# Minibinder design against a BadM/Rrf2 family transcriptional regulator

The target was a bacterial BadM/Rrf2 family transcriptional regulator.

Target sequence: MGTATTAGRLIMKLTQFTDFGLRILMYLSYESRQQPVKIIEMAEQFNIPRNHLIKVVNKLAKLGWVHTSRGRYGGVTLAIAPEELKIGQVVGELEESLQLIDCSAGPCAFTLNCGVKSILDRAMLQFMHELNQYTLADVVQGKTRQQIKTMHLSYIATDG

Starting binder: SMEGYTKEQRETIAKIENLIVYIAELKEMIANGDGDLEELKSILRKHQKSLAENIEKLRRLMQ

Predicted structure:
């Protein structure tokens, strides 16, 4: 009985765009801020280029998950309760193309009716269903919550 | 008729109120062991200093 050659090295990676979106949402879940969070603060905290972060924030705003406002007292706030935002919703909306296989990318005799693609598409749906068992509130509990609090309180202490 | 506080007085009062909340959160985290103790104590000292400075600022603004 031999070992299957595919065991242990299947890697599926989310984009940096999705990673940054998740980080922004988690950071904004800290509710004790008196003022909205500036984009430059998050850029500094995450060590992410400001222009890239702006693009992610704009997408989150279009999705209705954050509010943005201008001016001295402006910034970014969470627009949805953390308990109402499912992780699968975030991944699904921020990953514009979640495909395990792209039959259009090369010579595939089964392009019109591909059984492997059909099986992988169903597996992707199960993956997304599993992610949707968890909310943003679930992710930002325990030690993660304490790390987020520390990040905010440290920043406020050095900025003021 | 001038009733209530100036904008600067209101901003200073709000900052003091926020600092009180942040200091309470830091003290709770330290008491519970929720993070790196020396890091949390350093952050706490900075907030306590800021609180003292803003209380003095408000005292001057109220004269």
């Amino acid at each position: 009985m031999g070992t299957a050659t595919t065991a242990g090295r299947l890697i599926m990676k989310l984009t940096q765009f999705t990673d940054f979106g998740l980080r922004i949402l988690m950071y904004l879940s800290y509710e004790s801020r008196q003022q909205p969070v500036k984009i430059i603060e998050m850029a500094e905290q995450f060590n992410i280029p400001r222009n890239h972060l702006i693009k992610v924030v704009n997408k989150l705003a279009k999705l209705g998950w954050v509010h943005t406002s201008r001016g001295r007292y402006g910034g970014v706030t969470l627009a949805i309760a953390p308990e109402e935002l499912k992780i699968g919703q975030v991944v699904g909306e921020l990953e514009e193309s979640l495909q395990l296989i792209d039959c259009s990318a090369g010579p595939c005799a089964f392009t019109l009716n591909c059984g492997v693609k059909s099986i992988l598409d169903r597996a992707m749906l199960q993956f997304m269903h599993e992610l949707n068992q968890y909310t943003l509130a679930d992710v930002v509990q325990g030690k993660t919550r304490q790390q987020i609090k520390t990040m905010h309180l440290s920043y406020i202490a050095t900025d003021g | 008729s001038m009733e209530g506080y100036t904008k600067e007085q209101r901003e200073t009062i709000a900052k003091i109120e926020n600092l009180i909340v942040y200091i309470a959160e830091l003290k709770e985290m330290i008491a519970n062991g929720d993070g790196d103790l020396e890091e949390l104590k350093s952050i706490l000292r900075k907030h306590q200093k800021s609180l003292a400075e803003n209380i003095e600022k408000l005292r001057r603004l109220m004269q």

All structures and outcomes described here were predicted by computation, and none was measured in an experiment.

## Y22K/I43L

Binder Y22, on helix 1, hydrogen-bonded to the backbone of target S32 and lay against S32, L153 and I156. Binder I43, on helix 2, touched target L153 and S154. Mutating both gave a candidate predicted to bind far more weakly than its parent, the starting design. No reliable pose emerged. Losing the aromatic ring was a plausible cause, though this pair could not separate the mutations.

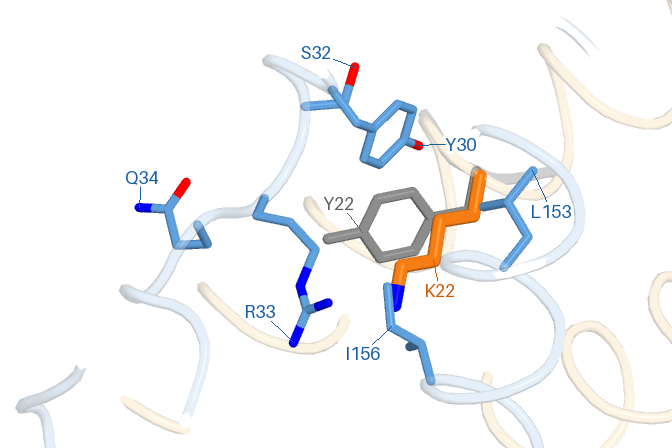
Y22K overlaid on the parent's pose near target S32, L153 and I156, with the old side chain gray, the new one orange and target residues blue. Here and below, any dashes link polar atoms that lie close in one sampled model; some don't hold up in repeat predictions, and the text doesn't count them.

## Y22F

This mutation kept the ring that met target L153 and I156 but removed its hydroxyl. Predicted binding weakened. The binder could not be placed with certainty, suggesting that the hydroxyl helped position it.

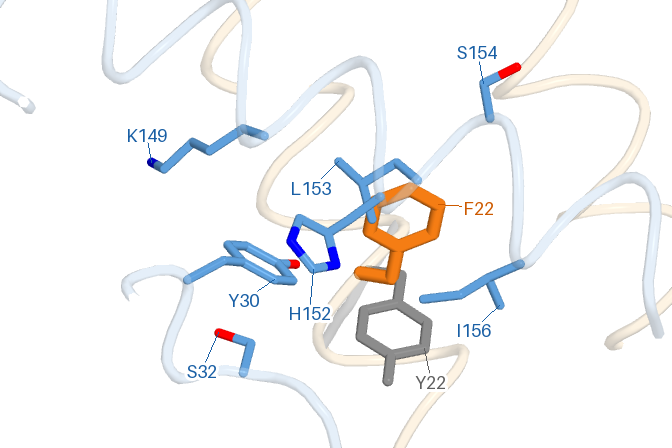
Y22F superimposed on the parent's pose, with target S32, L153 and I156.

## D34E

Binder D34, in the loop, touched target Q146. With the longer glutamate, the candidate was predicted to bind more tightly and became the parent. E34 still met Q146, while binder E25 gained a salt bridge to target K149 and contact with L153. Binder K15 gained a hydrogen bond to the backbone of target G160, although Y22 lost its bond to target S32. The benefit may have come from these adjustments elsewhere.

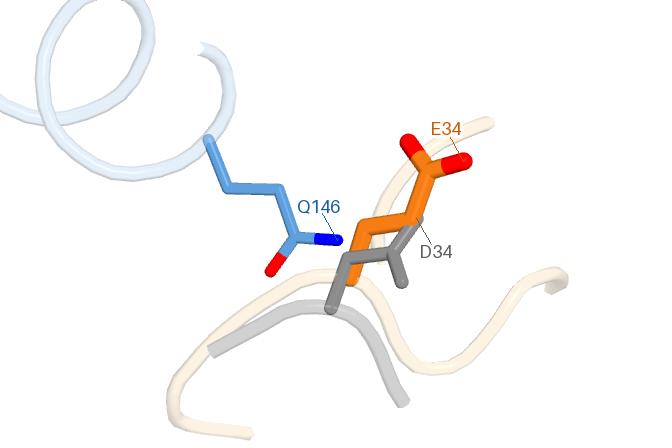
D34E beside target Q146.

## E34S

Serine replaced the new glutamate facing target Q146. Binding was predicted to be much weaker, and no dependable pose was found. Since serine is shorter than either acid and uncharged, the loop position probably needed reach, negative charge or both.

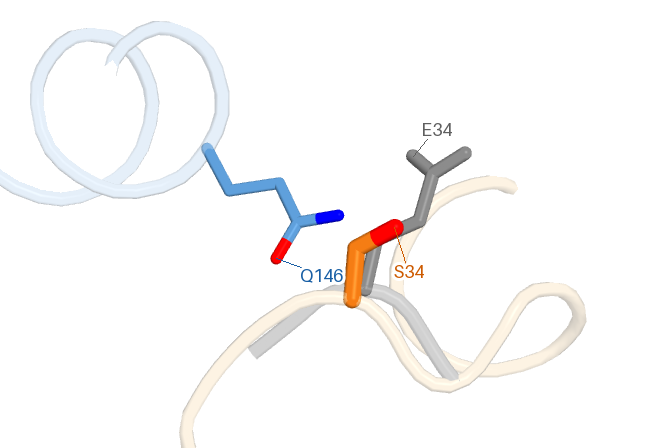
E34S laid over the parent's pose near target Q146.

## N18Q/H47F

Binder N18 rested against target Q34, while H47 hydrogen-bonded to the backbone of target L153 and touched I156 and A157. The double mutation left predicted binding about the same and was not kept. Q18 retained its neighbor, F47 packed against target L153, I156 and A157, and binder E11 lost a hydrogen bond to target Y73. Ring packing may have compensated for the missing hydrogen bonds.

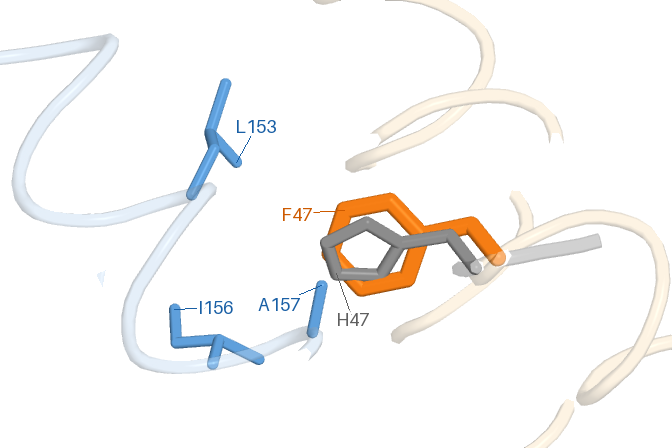
H47F with target L153, I156 and A157.

## V21M/E25D

Binder V21 had no consistent partner. E25 hydrogen-bonded to target Y30 and S32, touched Y30 and L153, and formed the salt bridge to K149. This candidate was predicted to bind more weakly. M21 only grazed target Q34, D25 merely rested against K149, and binder K15 lost its bond to target G160. The shorter acid probably could not reach its polar partners, though V21M may have contributed.

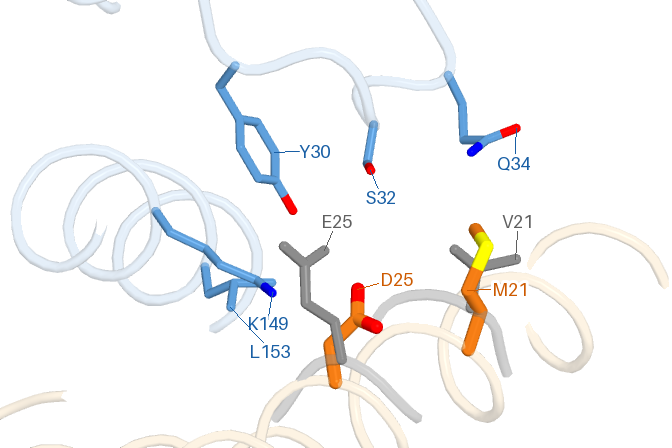
V21M/E25D among target Y30, S32, Q34, K149 and L153.

## Q9R/E39Q

Binder Q9 made no lasting target contact, and E39 lay against target T150. Predicted binding became far tighter, making this candidate the parent. R9 did not engage the target, and Q39 only brushed T150. Binder V21 and Y22 now packed against target Q34, with Y22 also hydrogen-bonding to its backbone, while E25 lost contact with target L153. The new contacts or the more positive net charge could have helped, but neither mutation was tested alone.

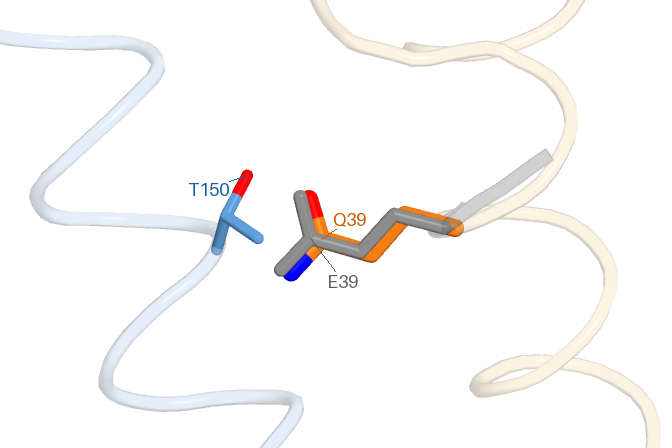
E39Q beside target T150.

## E17R

Binder E17, on helix 1, had no stable contact with the target. With its charge reversed, the candidate was predicted to bind more tightly and was carried forward. R17 found no partner either, so contacts did not explain the gain. A longer-range electrostatic effect was possible.

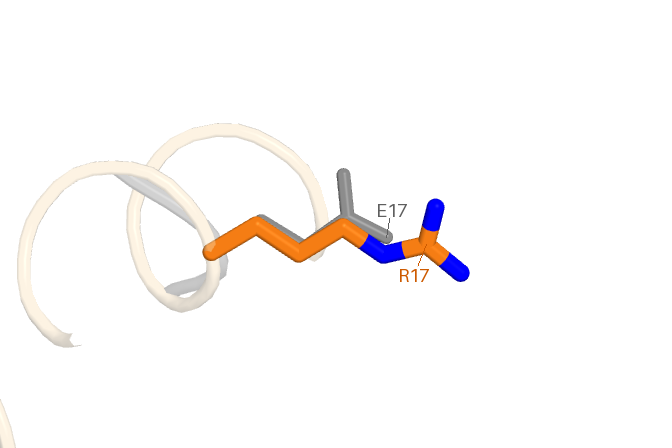
E17R, with no target residue near enough to draw.

## Y22V

In the new parent, binder Y22 touched target Q34, L153 and I156 and bonded to the Q34 backbone. Valine made predicted binding much weaker. It still reached L153 and I156, but the pose shifted: binder L19, E25 and Q39 gained packing, while E11 left target Y73 and N18 left target Q34. A small branched side chain apparently could not bridge the target's loop and helix.

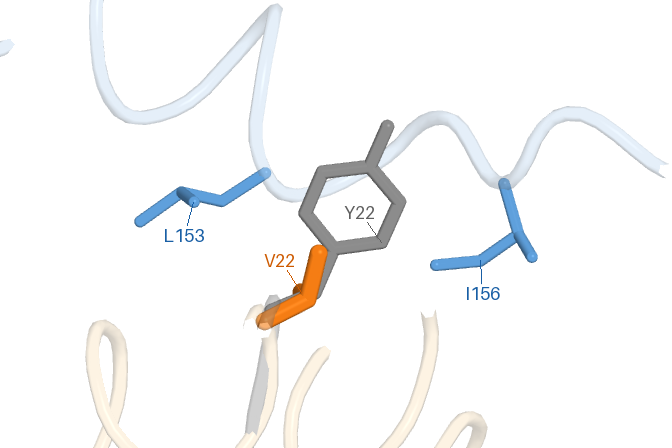
Y22V near target L153 and I156, with the parent laid onto the new pose.

## V21I

Binder V21, against target Q34, was enlarged to isoleucine. Predicted binding was essentially unchanged, and the parent stayed. I21 kept the contact, suggesting that the extra carbon added little. Binder K7 also no longer sat close to the like charge of target R72.

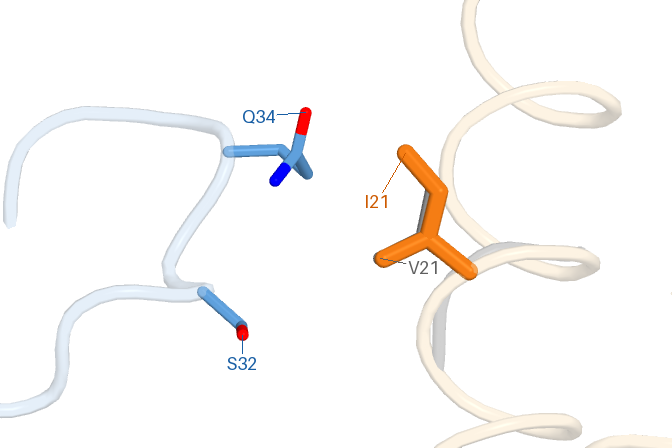
V21I with target S32 and Q34.

## H47N

Asparagine replaced binder H47, which bonded to the backbone of target L153 and touched I156 and A157. The candidate was predicted to bind far more weakly. N47 retained only the A157 contact. Phenylalanine had been tolerated alongside N18Q without the hydrogen bond, so the ring's packing was probably the more important loss.

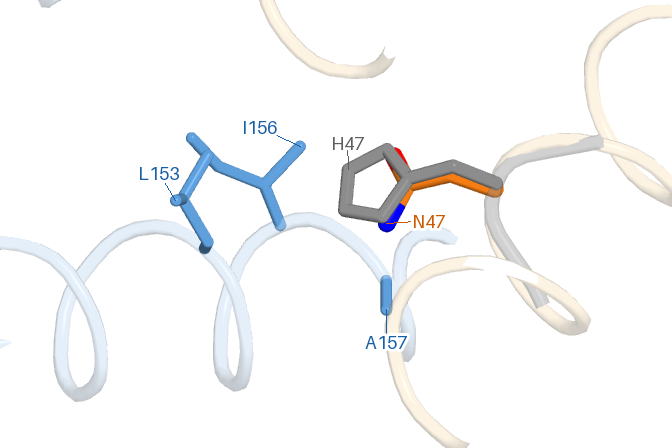
H47N with target L153, I156 and A157.

## E25Q/K46V

Binder E25 touched target Y30, hydrogen-bonded to S32 and paired with K149, while binder K46 lay against target A157. Together the mutations sharply weakened predicted binding. Q25 hydrogen-bonded to Y30 and S32 but made no salt bridge, and V46 still touched A157. Binder N18 and M29 gained contacts, whereas V21 left target Q34 and E11 lost its salt bridge to target R72 and its packing against Y73. Neutralizing E25 was a likely cause, although K46V could not be excluded.

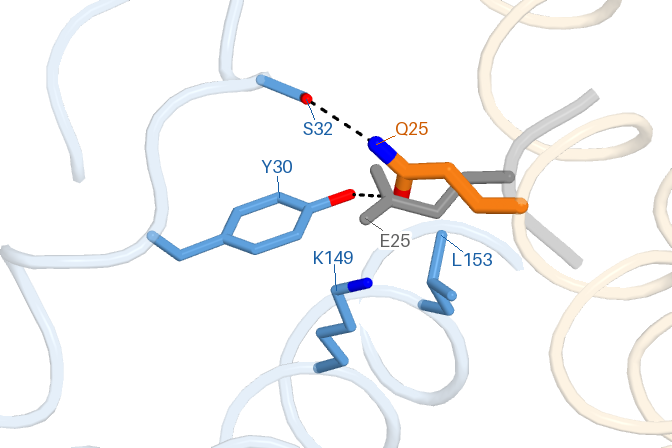
E25Q among target Y30, S32, K149 and L153.

## M29H

Binder M29, late in helix 1, leaned against target K149. With histidine there, the candidate was predicted to bind much more weakly and had no trustworthy pose. A rigid polar ring may have fitted poorly where flexible methionine could follow the lysine's hydrocarbon stem.

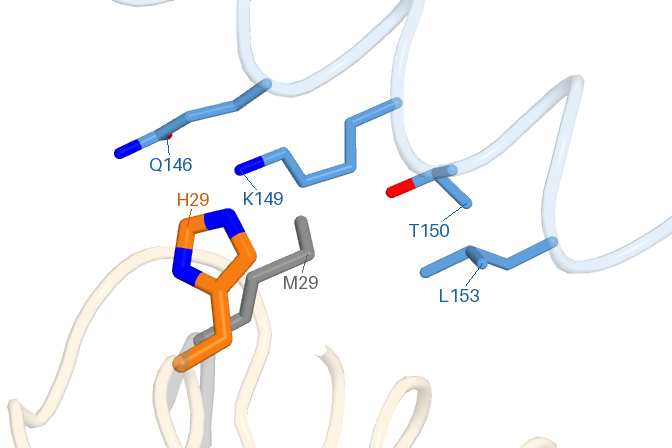
M29H near target Q146, K149, T150 and L153.

## I43L/S50M

Binder I43 touched target L153 and S154, while S50 had no regular partner. Predicted binding hardly moved, and neither mutation was retained. L43 preserved its contacts, and M50 reached target A157 as binder H47 lost it, possibly an even exchange. The tolerance of leucine here pointed to Y22K as the main problem in Y22K/I43L.

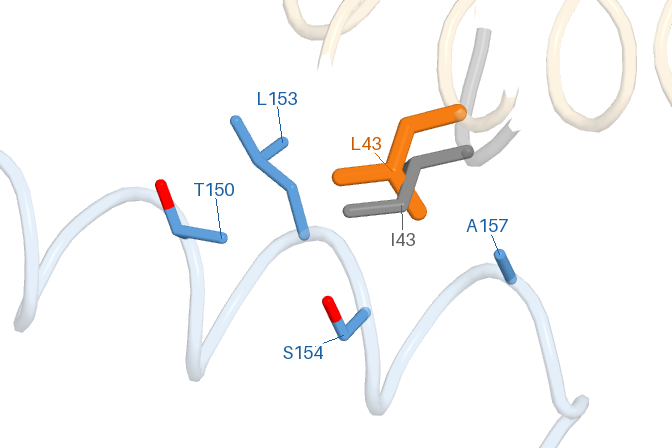
I43L with target T150, L153, S154 and A157.

## K7E

Binder K7 sat near target R72, another positive charge. The glutamate candidate was predicted to bind about as tightly as the parent and was not adopted. E7 only skimmed target Y73 and formed no salt bridge, so the original repulsion probably cost little.

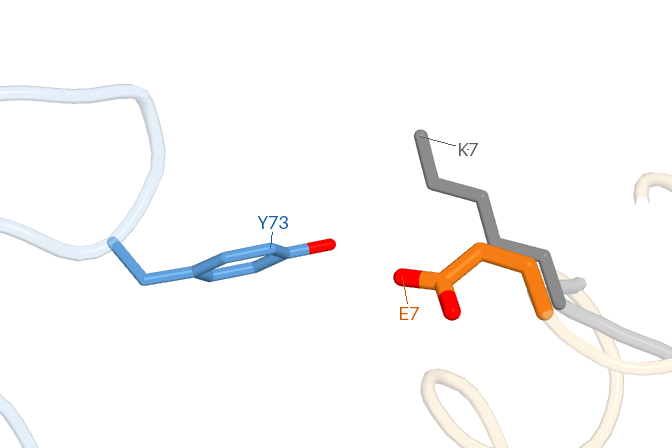
K7E beside target Y73.

## E25Y

Tyrosine replaced binder E25, the acid engaging target Y30, S32 and K149. Predicted binding was far weaker, with no well-defined pose. Both the lost charge and the added bulk may have mattered. The aspartate and glutamine candidates likewise suggested a need for glutamate's length and charge together.

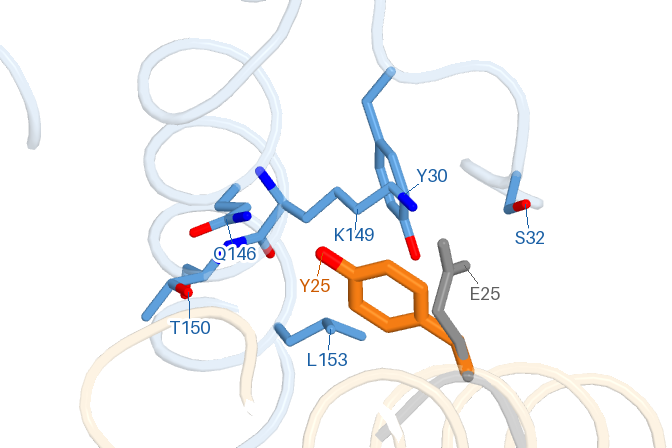
E25Y overlaid on the parent's pose among target Y30, S32, K149 and L153.

## The final design and the target's preferences

The best design carried Q9R/E17R/D34E/E39Q and was predicted to bind far more tightly than the start, with a confidently modelled interface.

Final binder: SMEGYTKERRETIAKIRNLIVYIAELKEMIANGEGDLEQLKSILRKHQKSLAENIEKLRRLMQ

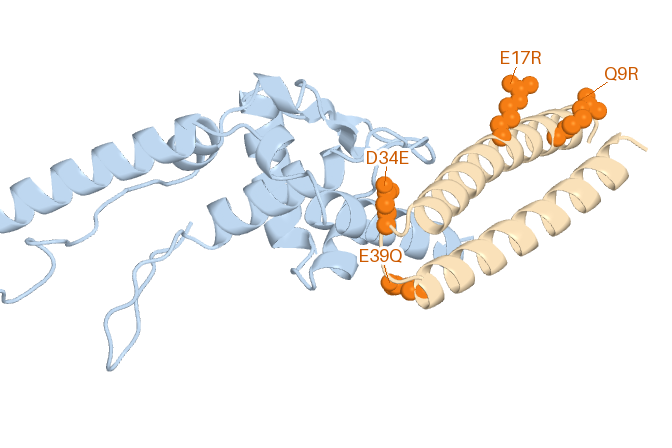
The final complex, with the target pale blue, the binder pale orange and side chains that differ from the start as orange spheres.

On binder helix 1, the predictions favored tyrosine at 22 to span target Q34, L153 and I156, and glutamate at 25 to reach target Y30, S32 and K149. Flexible methionine was preferred to histidine at 29. In the binder's loop, glutamate at 34 did best against target Q146. Helix 2 appeared to need a ring at 47, against target I156 and A157, and accepted isoleucine or leucine at 43.

Binder N18 and V21 supported the interface at target Q34 and tolerated conservative mutations. Binder L26 touched target L153, and E11 engaged target R72 and Y73, but neither was varied.

The predictions also favored the more positive periphery given by Q9R/E39Q and E17R, although the neutral outcome of K7E argued against net charge as the whole explanation. They disfavored replacing Y22, even with phenylalanine, and placing serine at 34 or asparagine at 47. Every candidate that shortened, neutralized or enlarged E25 was predicted to bind more weakly.